Researcher: The target is the spore coat protein from Desulfosporosinus: MPVPNQSLTPYELVELHELLSMEVMEMKKLRSSSTTLPEGSQLASYIDDVVKTKEQHIGELKQFISSGVLQ

The starting antibody Fv, numbered sequentially along each chain, is: VH: QVQLVQSGAEVKKPGASVKVSCKASGYTFTLNKMHWVRQAPGQGLEWMGYIIPGPSVTKYNEKFKGKATMTSDTSASTAYMELSSLRSDDTAVYYCAREPEDGVSPLDYWGQGTTVTVSS VL: DIVMTQSPSTLSASVGDRVTITCKASQSIDIILAWYQQKPGKAPKLLISDANILESGVPSRFSGSGSGTEFTLTISSLQPDDFATYFCQQDYSYPRTFGQGTKLEIK

Predicted complex (target, then binder):
Amino acid sequence: MPVPNQSLTPYELVELHELLSMEVMEMKKLRSSSTTLPEGSQLASYIDDVVKTKEQHIGELKQFISSGVLQ
Amino acid sequence: QVQLVQSGAEVKKPGASVKVSCKASGYTFTLNKMHWVRQAPGQGLEWMGYIIPGPSVTKYNEKFKGKATMTSDTSASTAYMELSSLRSDDTAVYYCAREPEDGVSPLDYWGQGTTVTVSS
Amino acid sequence: DIVMTQSPSTLSASVGDRVTITCKASQSIDIILAWYQQKPGKAPKLLISDANILESGVPSRFSGSGSGTEFTLTISSLQPDDFATYFCQQDYSYPRTFGQGTKLEIK
């Protein structure tokens, strides 16, 4: 079960929220950068894949933070 | 439907304290950052800080450290901001505003504002 | 602190006009900028996130553009409901900071 039965400490929650913020900001920067690349280029495809992976991890992190706080 | 309802207007003398409330409904109160923003008469908006109600984790704008104290009551889905040692230049409208849960987002829902007037 | 500077401070226009409001950041904030509308006695209302993403329920006559240090809010054809004060805000770093506002008045 990804939802822990144990509460996260206030420190752990701060660190997780900071990690979430960093991941979201990095994703936004990558999306912005990819708009300057030739459509269909090898680099554009790679960046799109990285963004997709980050979106998935951001979703999982949100779920984890939500579950840890709700007890 | 997300809703933030703030407490009513306050008139205070210098040196007093005031505690503004912000009751939230329509979303999971404990996980979203709740921000406080002030607007002095005829002036722009100024970010004061936030609280994450569940863990009671706060972050303050340095300008308001020592002036503002942000707390919450999760059983009442209510955020609070207390202003201490009030001065006339603390006269402003104070808003609570929600940040969505995704960490770097603008403030999508705002309370109606609470006017605090500090006069001798 | 990242200083957000709006121009103009006041803008007079007529219904049907196209208007543009500019916001400059003192350092790059990538696309992490929001626009708010505020009417007298009311709380700000979020219009645009991430420089150009229109919030649900906001009329399509509103649009945003820009990245880095320069951003614009455009209203393609002013309606009576659009006369208000507009603020930009950066969410790139703490403290979050707002522009000083642009008051859009009826000519």

Modeller: All structures and binding effects here are computed predictions, not experimental measurements.

Researcher: Heavy L31 rests against target S66 and V69. What does L31T do?

Modeller: The modelled interaction stays about level, so leucine remains. Threonine touches target I65 and makes a backbone hydrogen bond to H17, apparently an even trade.

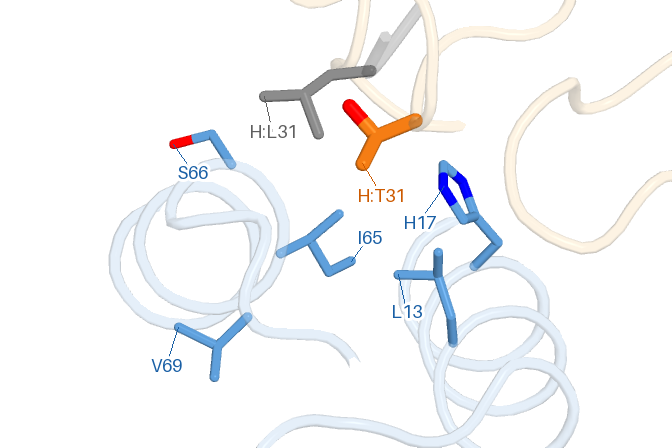
Heavy L31T near target H17, I65, S66 and V69, with the old side chain gray, the new one orange and target residues blue. Only one of the repeated predictions is pictured each time, with dashes for its possible hydrogen bonds; only those that persist from model to model count as bonds in the text.

Researcher: And heavy V57Y, where valine contacts target V14?

Modeller: The modelled interaction gets much stronger, and this variant becomes the parent sequence. Tyrosine still meets target V14, while heavy L31 gains target L13. The broad ring may cover this hydrophobic part of the helix better.

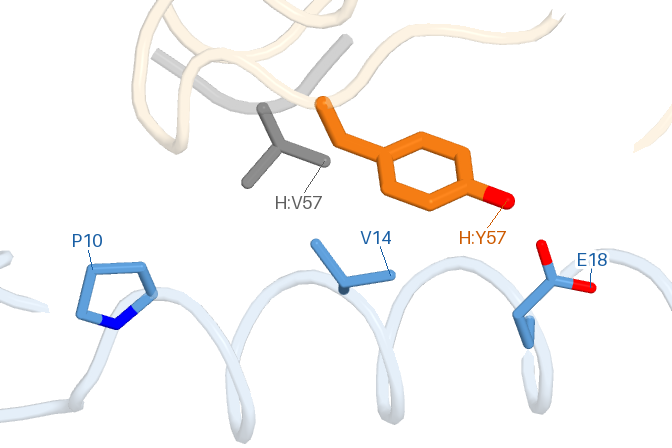
Heavy V57Y beside target P10, V14 and E18.

Researcher: Heavy E101 only grazes target H17, K62, I65 and S66. How does E101M fare?

Modeller: Predicted strength hardly moves, and glutamate stays. Methionine settles against target H17, K62 and I65, and heavy D102 and G103 add contacts. However, heavy V104 loses its packing against target S21 and M25, which may cancel the gain.

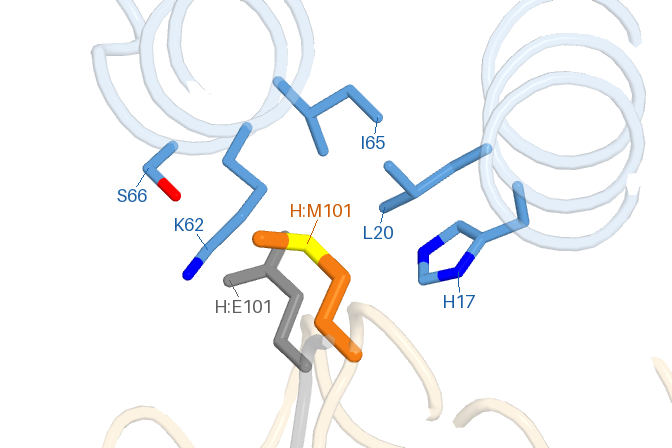
Heavy E101M among target H17, L20, K62, I65 and S66.

Researcher: Heavy V104 lies against target S21 and M25, and its backbone hydrogen-bonds to K28. What about V104T?

Modeller: That weakens the modelled interaction. Threonine merely brushes target K28, although light D30 gains a hydrogen bond to target S32. Threonine is about the size of valine, so its hydroxyl probably suits the surface around target M25 less than a methyl does.

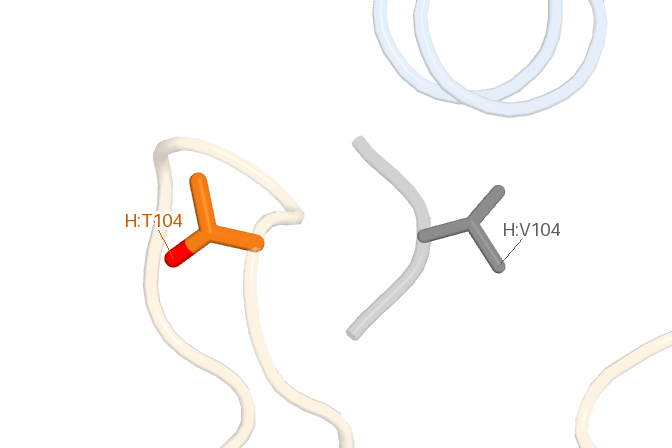
Heavy V104T, with the old binder laid onto the new pose and no target residue near enough to draw.

Researcher: Heavy S105 has only a marginal contact with target K28. What happens with S105G?

Modeller: The modelled interaction gets weaker. Glycine stays just as peripheral, but neighbouring heavy V104 loses target M25 and its hydrogen bond to K28. Glycine's flexibility may loosen this CDR-H3 loop.

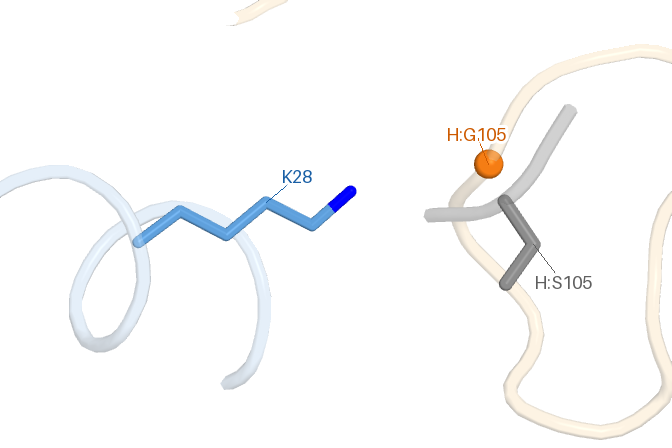
Heavy S105G next to target K28.

Researcher: Light I31, in CDR-L1, sits against target S32. What follows from I31W?

Modeller: A much weaker modelled interaction. No reliable bound arrangement emerges, so there are no new contacts to interpret. Tryptophan may simply be too bulky here.

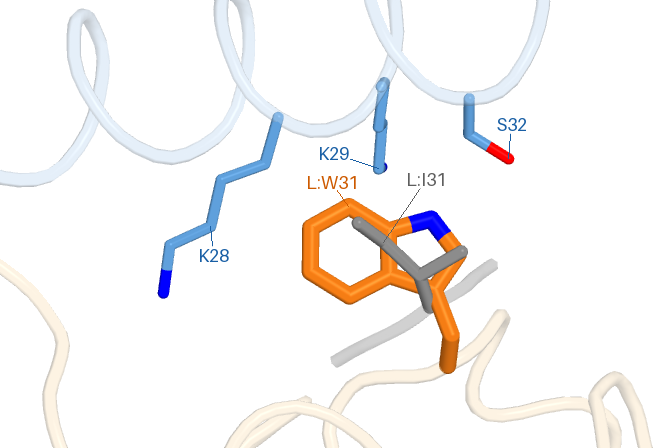
Light I31W with target K28, K29 and S32.

Researcher: Heavy P55 nestles against target P10, L13 and V14. How does P55F compare?

Modeller: It comes out weaker in the model. Phenylalanine keeps target L13 and V14 and reaches H17 and V69, but gives up P10, while heavy L31 loses target L13 and I65. The ring's extra reach seems to cost its neighbour some packing.

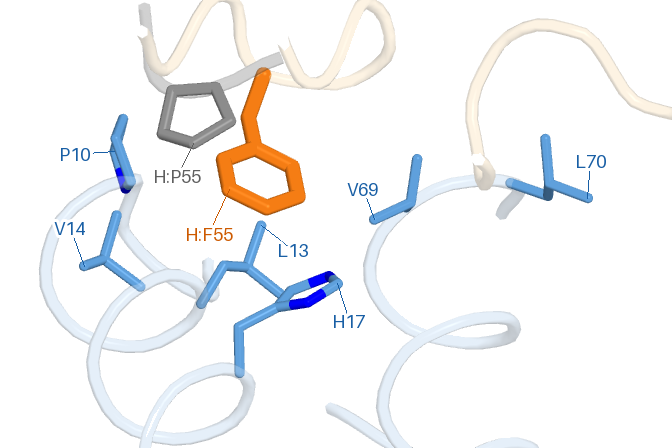
Heavy P55F among target P10, L13, V14, H17 and V69.

Researcher: Heavy Y57 leans on target V14. What does Y57R bring?

Modeller: The modelled interaction weakens sharply. Arginine retains target V14 and even forms a salt bridge with E18, but heavy L31 loses target L13 and heavy V104 loses target M25. A charge pair, which must compete with water, apparently cannot replace the aromatic ring.

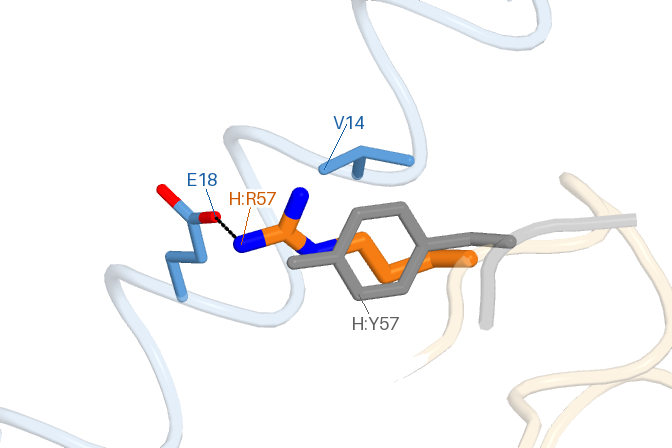
Heavy Y57R beside target V14 and E18.

Researcher: Back at heavy E101, with its faint contacts to target H17, K62, I65 and S66, what about E101I?

Modeller: The modelled interaction is essentially unchanged, and the mutation is left out. Isoleucine takes up target I65 as heavy L31 lets go of it, so the contact may just change hands.

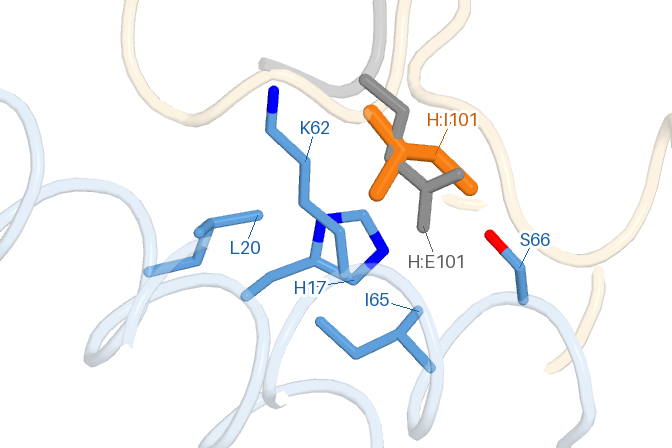
Heavy E101I near target H17, K62, I65 and S66.

Researcher: Light D50 lies against target K28 and forms a salt bridge with it. What is the effect of D50W?

Modeller: The predicted interaction becomes far weaker, and the antibody cannot be placed with confidence. Tryptophan removes the negative charge and adds bulk, and either could be responsible.

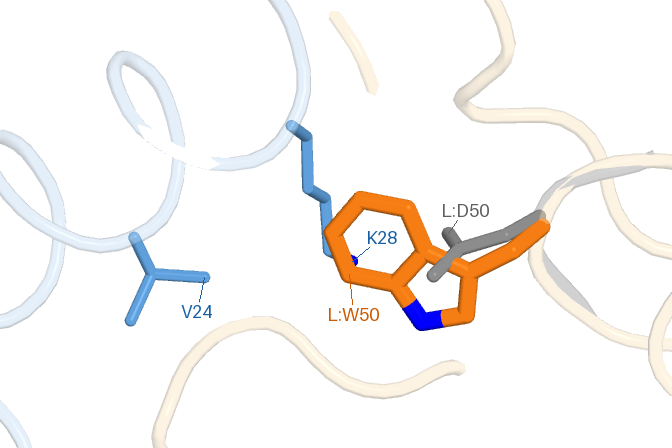
Light D50W laid onto the parent sequence's pose, with target V24 and K28.

Researcher: And light D50I, replacing that same partner of target K28 with isoleucine?

Modeller: Again the modelled interaction is much weaker, with no dependable placement. Since a smaller hydrophobic residue also fares badly, losing the charge opposite the lysine is the likelier shared cause.

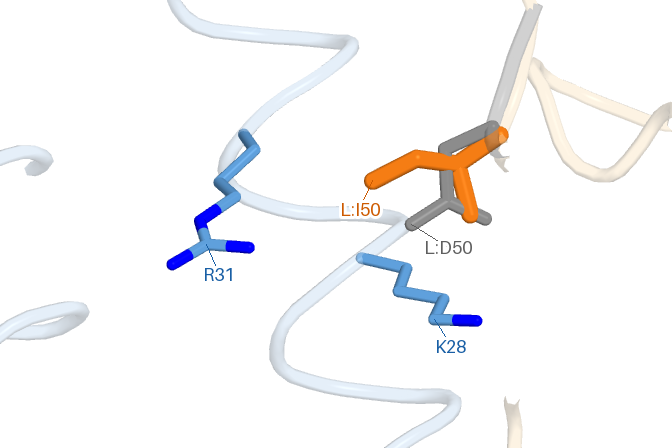
Light D50I laid onto the parent sequence's pose, with target K28 and R31.

Researcher: What does light I31Y do, at the isoleucine touching target S32?

Modeller: It makes the modelled interaction weaker. Tyrosine contacts target K28, R31 and S32 and hydrogen-bonds to the K28 backbone, but light D50 loses its packing against that lysine. Together with the tryptophan variant, this suggests that large rings crowd the site.

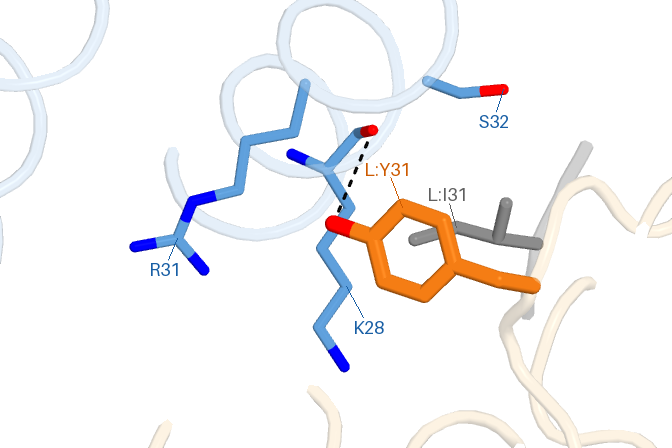
Light I31Y alongside target K28, R31 and S32.

Researcher: Returning to heavy P55, against target P10, L13 and V14, how does P55V turn out?

Modeller: The model gives a weaker interaction. Valine touches the same residues, yet heavy L31 exchanges target L13 and I65 for V69. Valine is small, so proline's constraint on the CDR-H2 backbone may matter more than size.

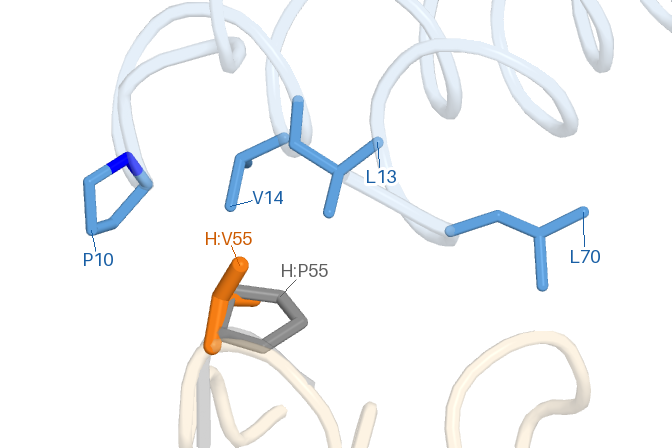
Heavy P55V with target P10, L13, V14 and L70.

Researcher: In the same loop, heavy I52 contacts target H17. What about I52F?

Modeller: The modelled interaction weakens. Phenylalanine keeps target H17 and adds L13, but heavy L31 loses target L13 and I65, and light Y92 loses packing against target K29. The ring may compete for surface that is already covered.

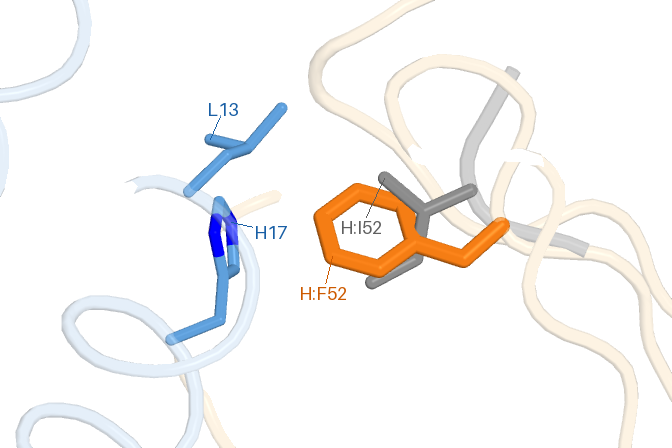
Heavy I52F next to target L13 and H17.

Researcher: And heavy P55M, putting a flexible side chain where proline meets target P10, L13 and V14?

Modeller: Its predicted interaction is weaker than the parent sequence's. Methionine covers target L13, V14 and H17 but misses P10, and heavy L31 again loses target L13 and I65. Every replacement tried here shares that loss, which supports a role for proline in shaping the local fit.

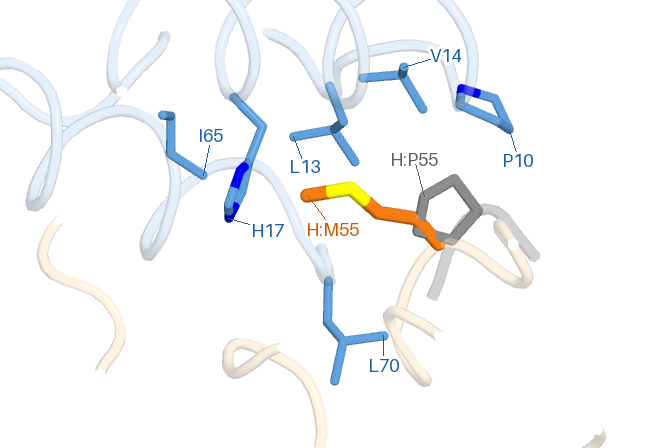
Heavy P55M among target P10, L13, V14, H17 and I65.

Researcher: Light D91, in CDR-L3, scarcely reaches target M25. What happens with D91Y?

Modeller: The modelled interaction gets stronger, and the mutation joins heavy V57Y in the parent sequence. Tyrosine only skims target M25 and K28, so direct contacts explain little. Elsewhere, heavy E101 closes onto target H17 and heavy L31 loses target I65, so the effect may be indirect.

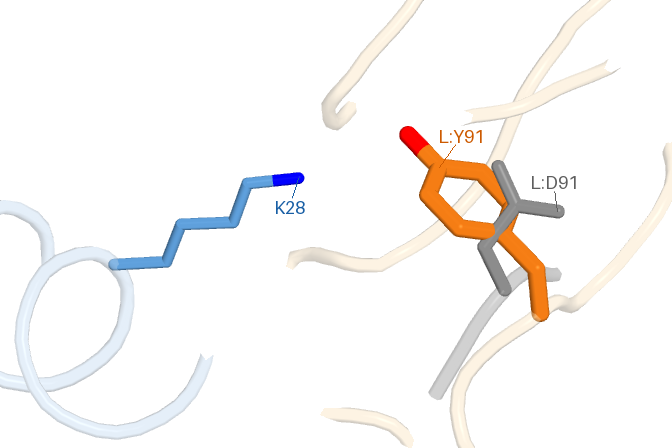
Light D91Y near target K28.

Researcher: With heavy E101 now resting against target H17, what does E101M do in this parent sequence?

Modeller: This time it strengthens the modelled interaction and is kept. Methionine again contacts target H17, K62 and I65, but now heavy V104 holds its packing, and light D30 gains target K29. Light Y91 may help the heavy loop accommodate methionine without the earlier cost.

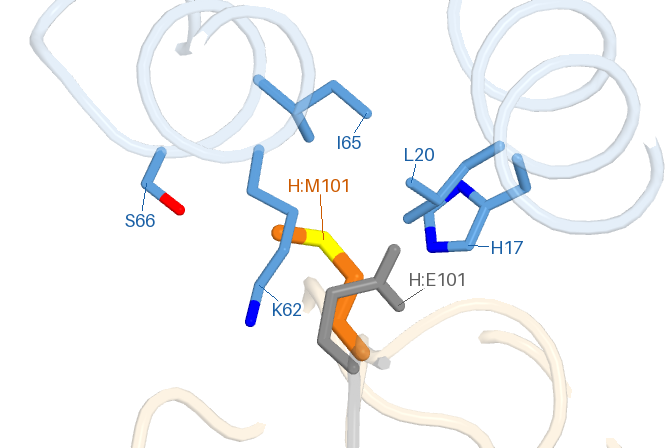
Heavy E101M with target H17, L20, K62, I65 and S66.

Researcher: Which variant ranks best overall?

Modeller: Heavy V57Y + heavy E101M + light D91Y. Its modelled interaction is much stronger than the starting design's, and its interface is confidently predicted. The sequence is: VH: QVQLVQSGAEVKKPGASVKVSCKASGYTFTLNKMHWVRQAPGQGLEWMGYIIPGPSYTKYNEKFKGKATMTSDTSASTAYMELSSLRSDDTAVYYCAREPMDGVSPLDYWGQGTTVTVSS VL: DIVMTQSPSTLSASVGDRVTITCKASQSIDIILAWYQQKPGKAPKLLISDANILESGVPSRFSGSGSGTEFTLTISSLQPDDFATYFCQQYYSYPRTFGQGTKLEIK

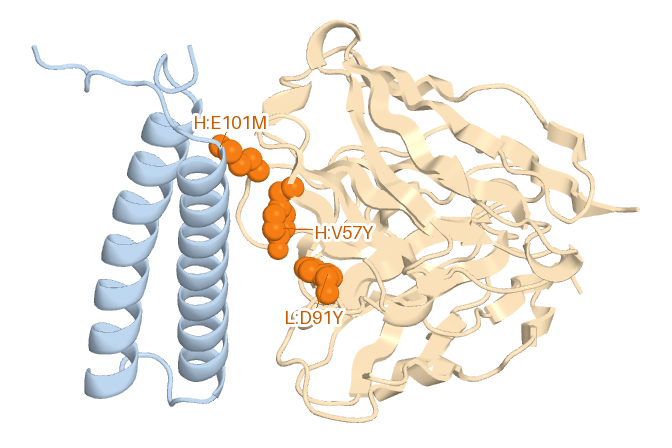
The whole final complex, with the target pale blue, the binder pale orange and side chains that differ from the start as orange spheres.

Researcher: What does this target want from a binder?

Modeller: The predictions favor close hydrophobic packing along its helices, with acidic partners for target K28 and K62. Around target P10, L13, V14 and H17, that means aromatic heavy Y57, rigid heavy P55 and aliphatic heavy I52. Heavy M101 spans target H17, K62 and I65, though its benefit appears only alongside light Y91, and heavy D102 forms a salt bridge with target K62. Heavy L31 also covers this region but tolerates threonine.

Further along, they favor nonpolar heavy V104 against target S21, V24 and M25, with serine kept at heavy 105. Light D50 supplies the charge for target K28, and compact light I31 meets target S32. Light D30, I32 and Y92 complete the contacts from target M25 to S32, though no variant tests them.

The predictions argue against large rings at light 31 or heavy 52, hydrophobic replacements for light D50, arginine at heavy 57, threonine at heavy 104, glycine at heavy 105 and replacing heavy P55. A mutation's new contacts need weighing against what its neighbours lose.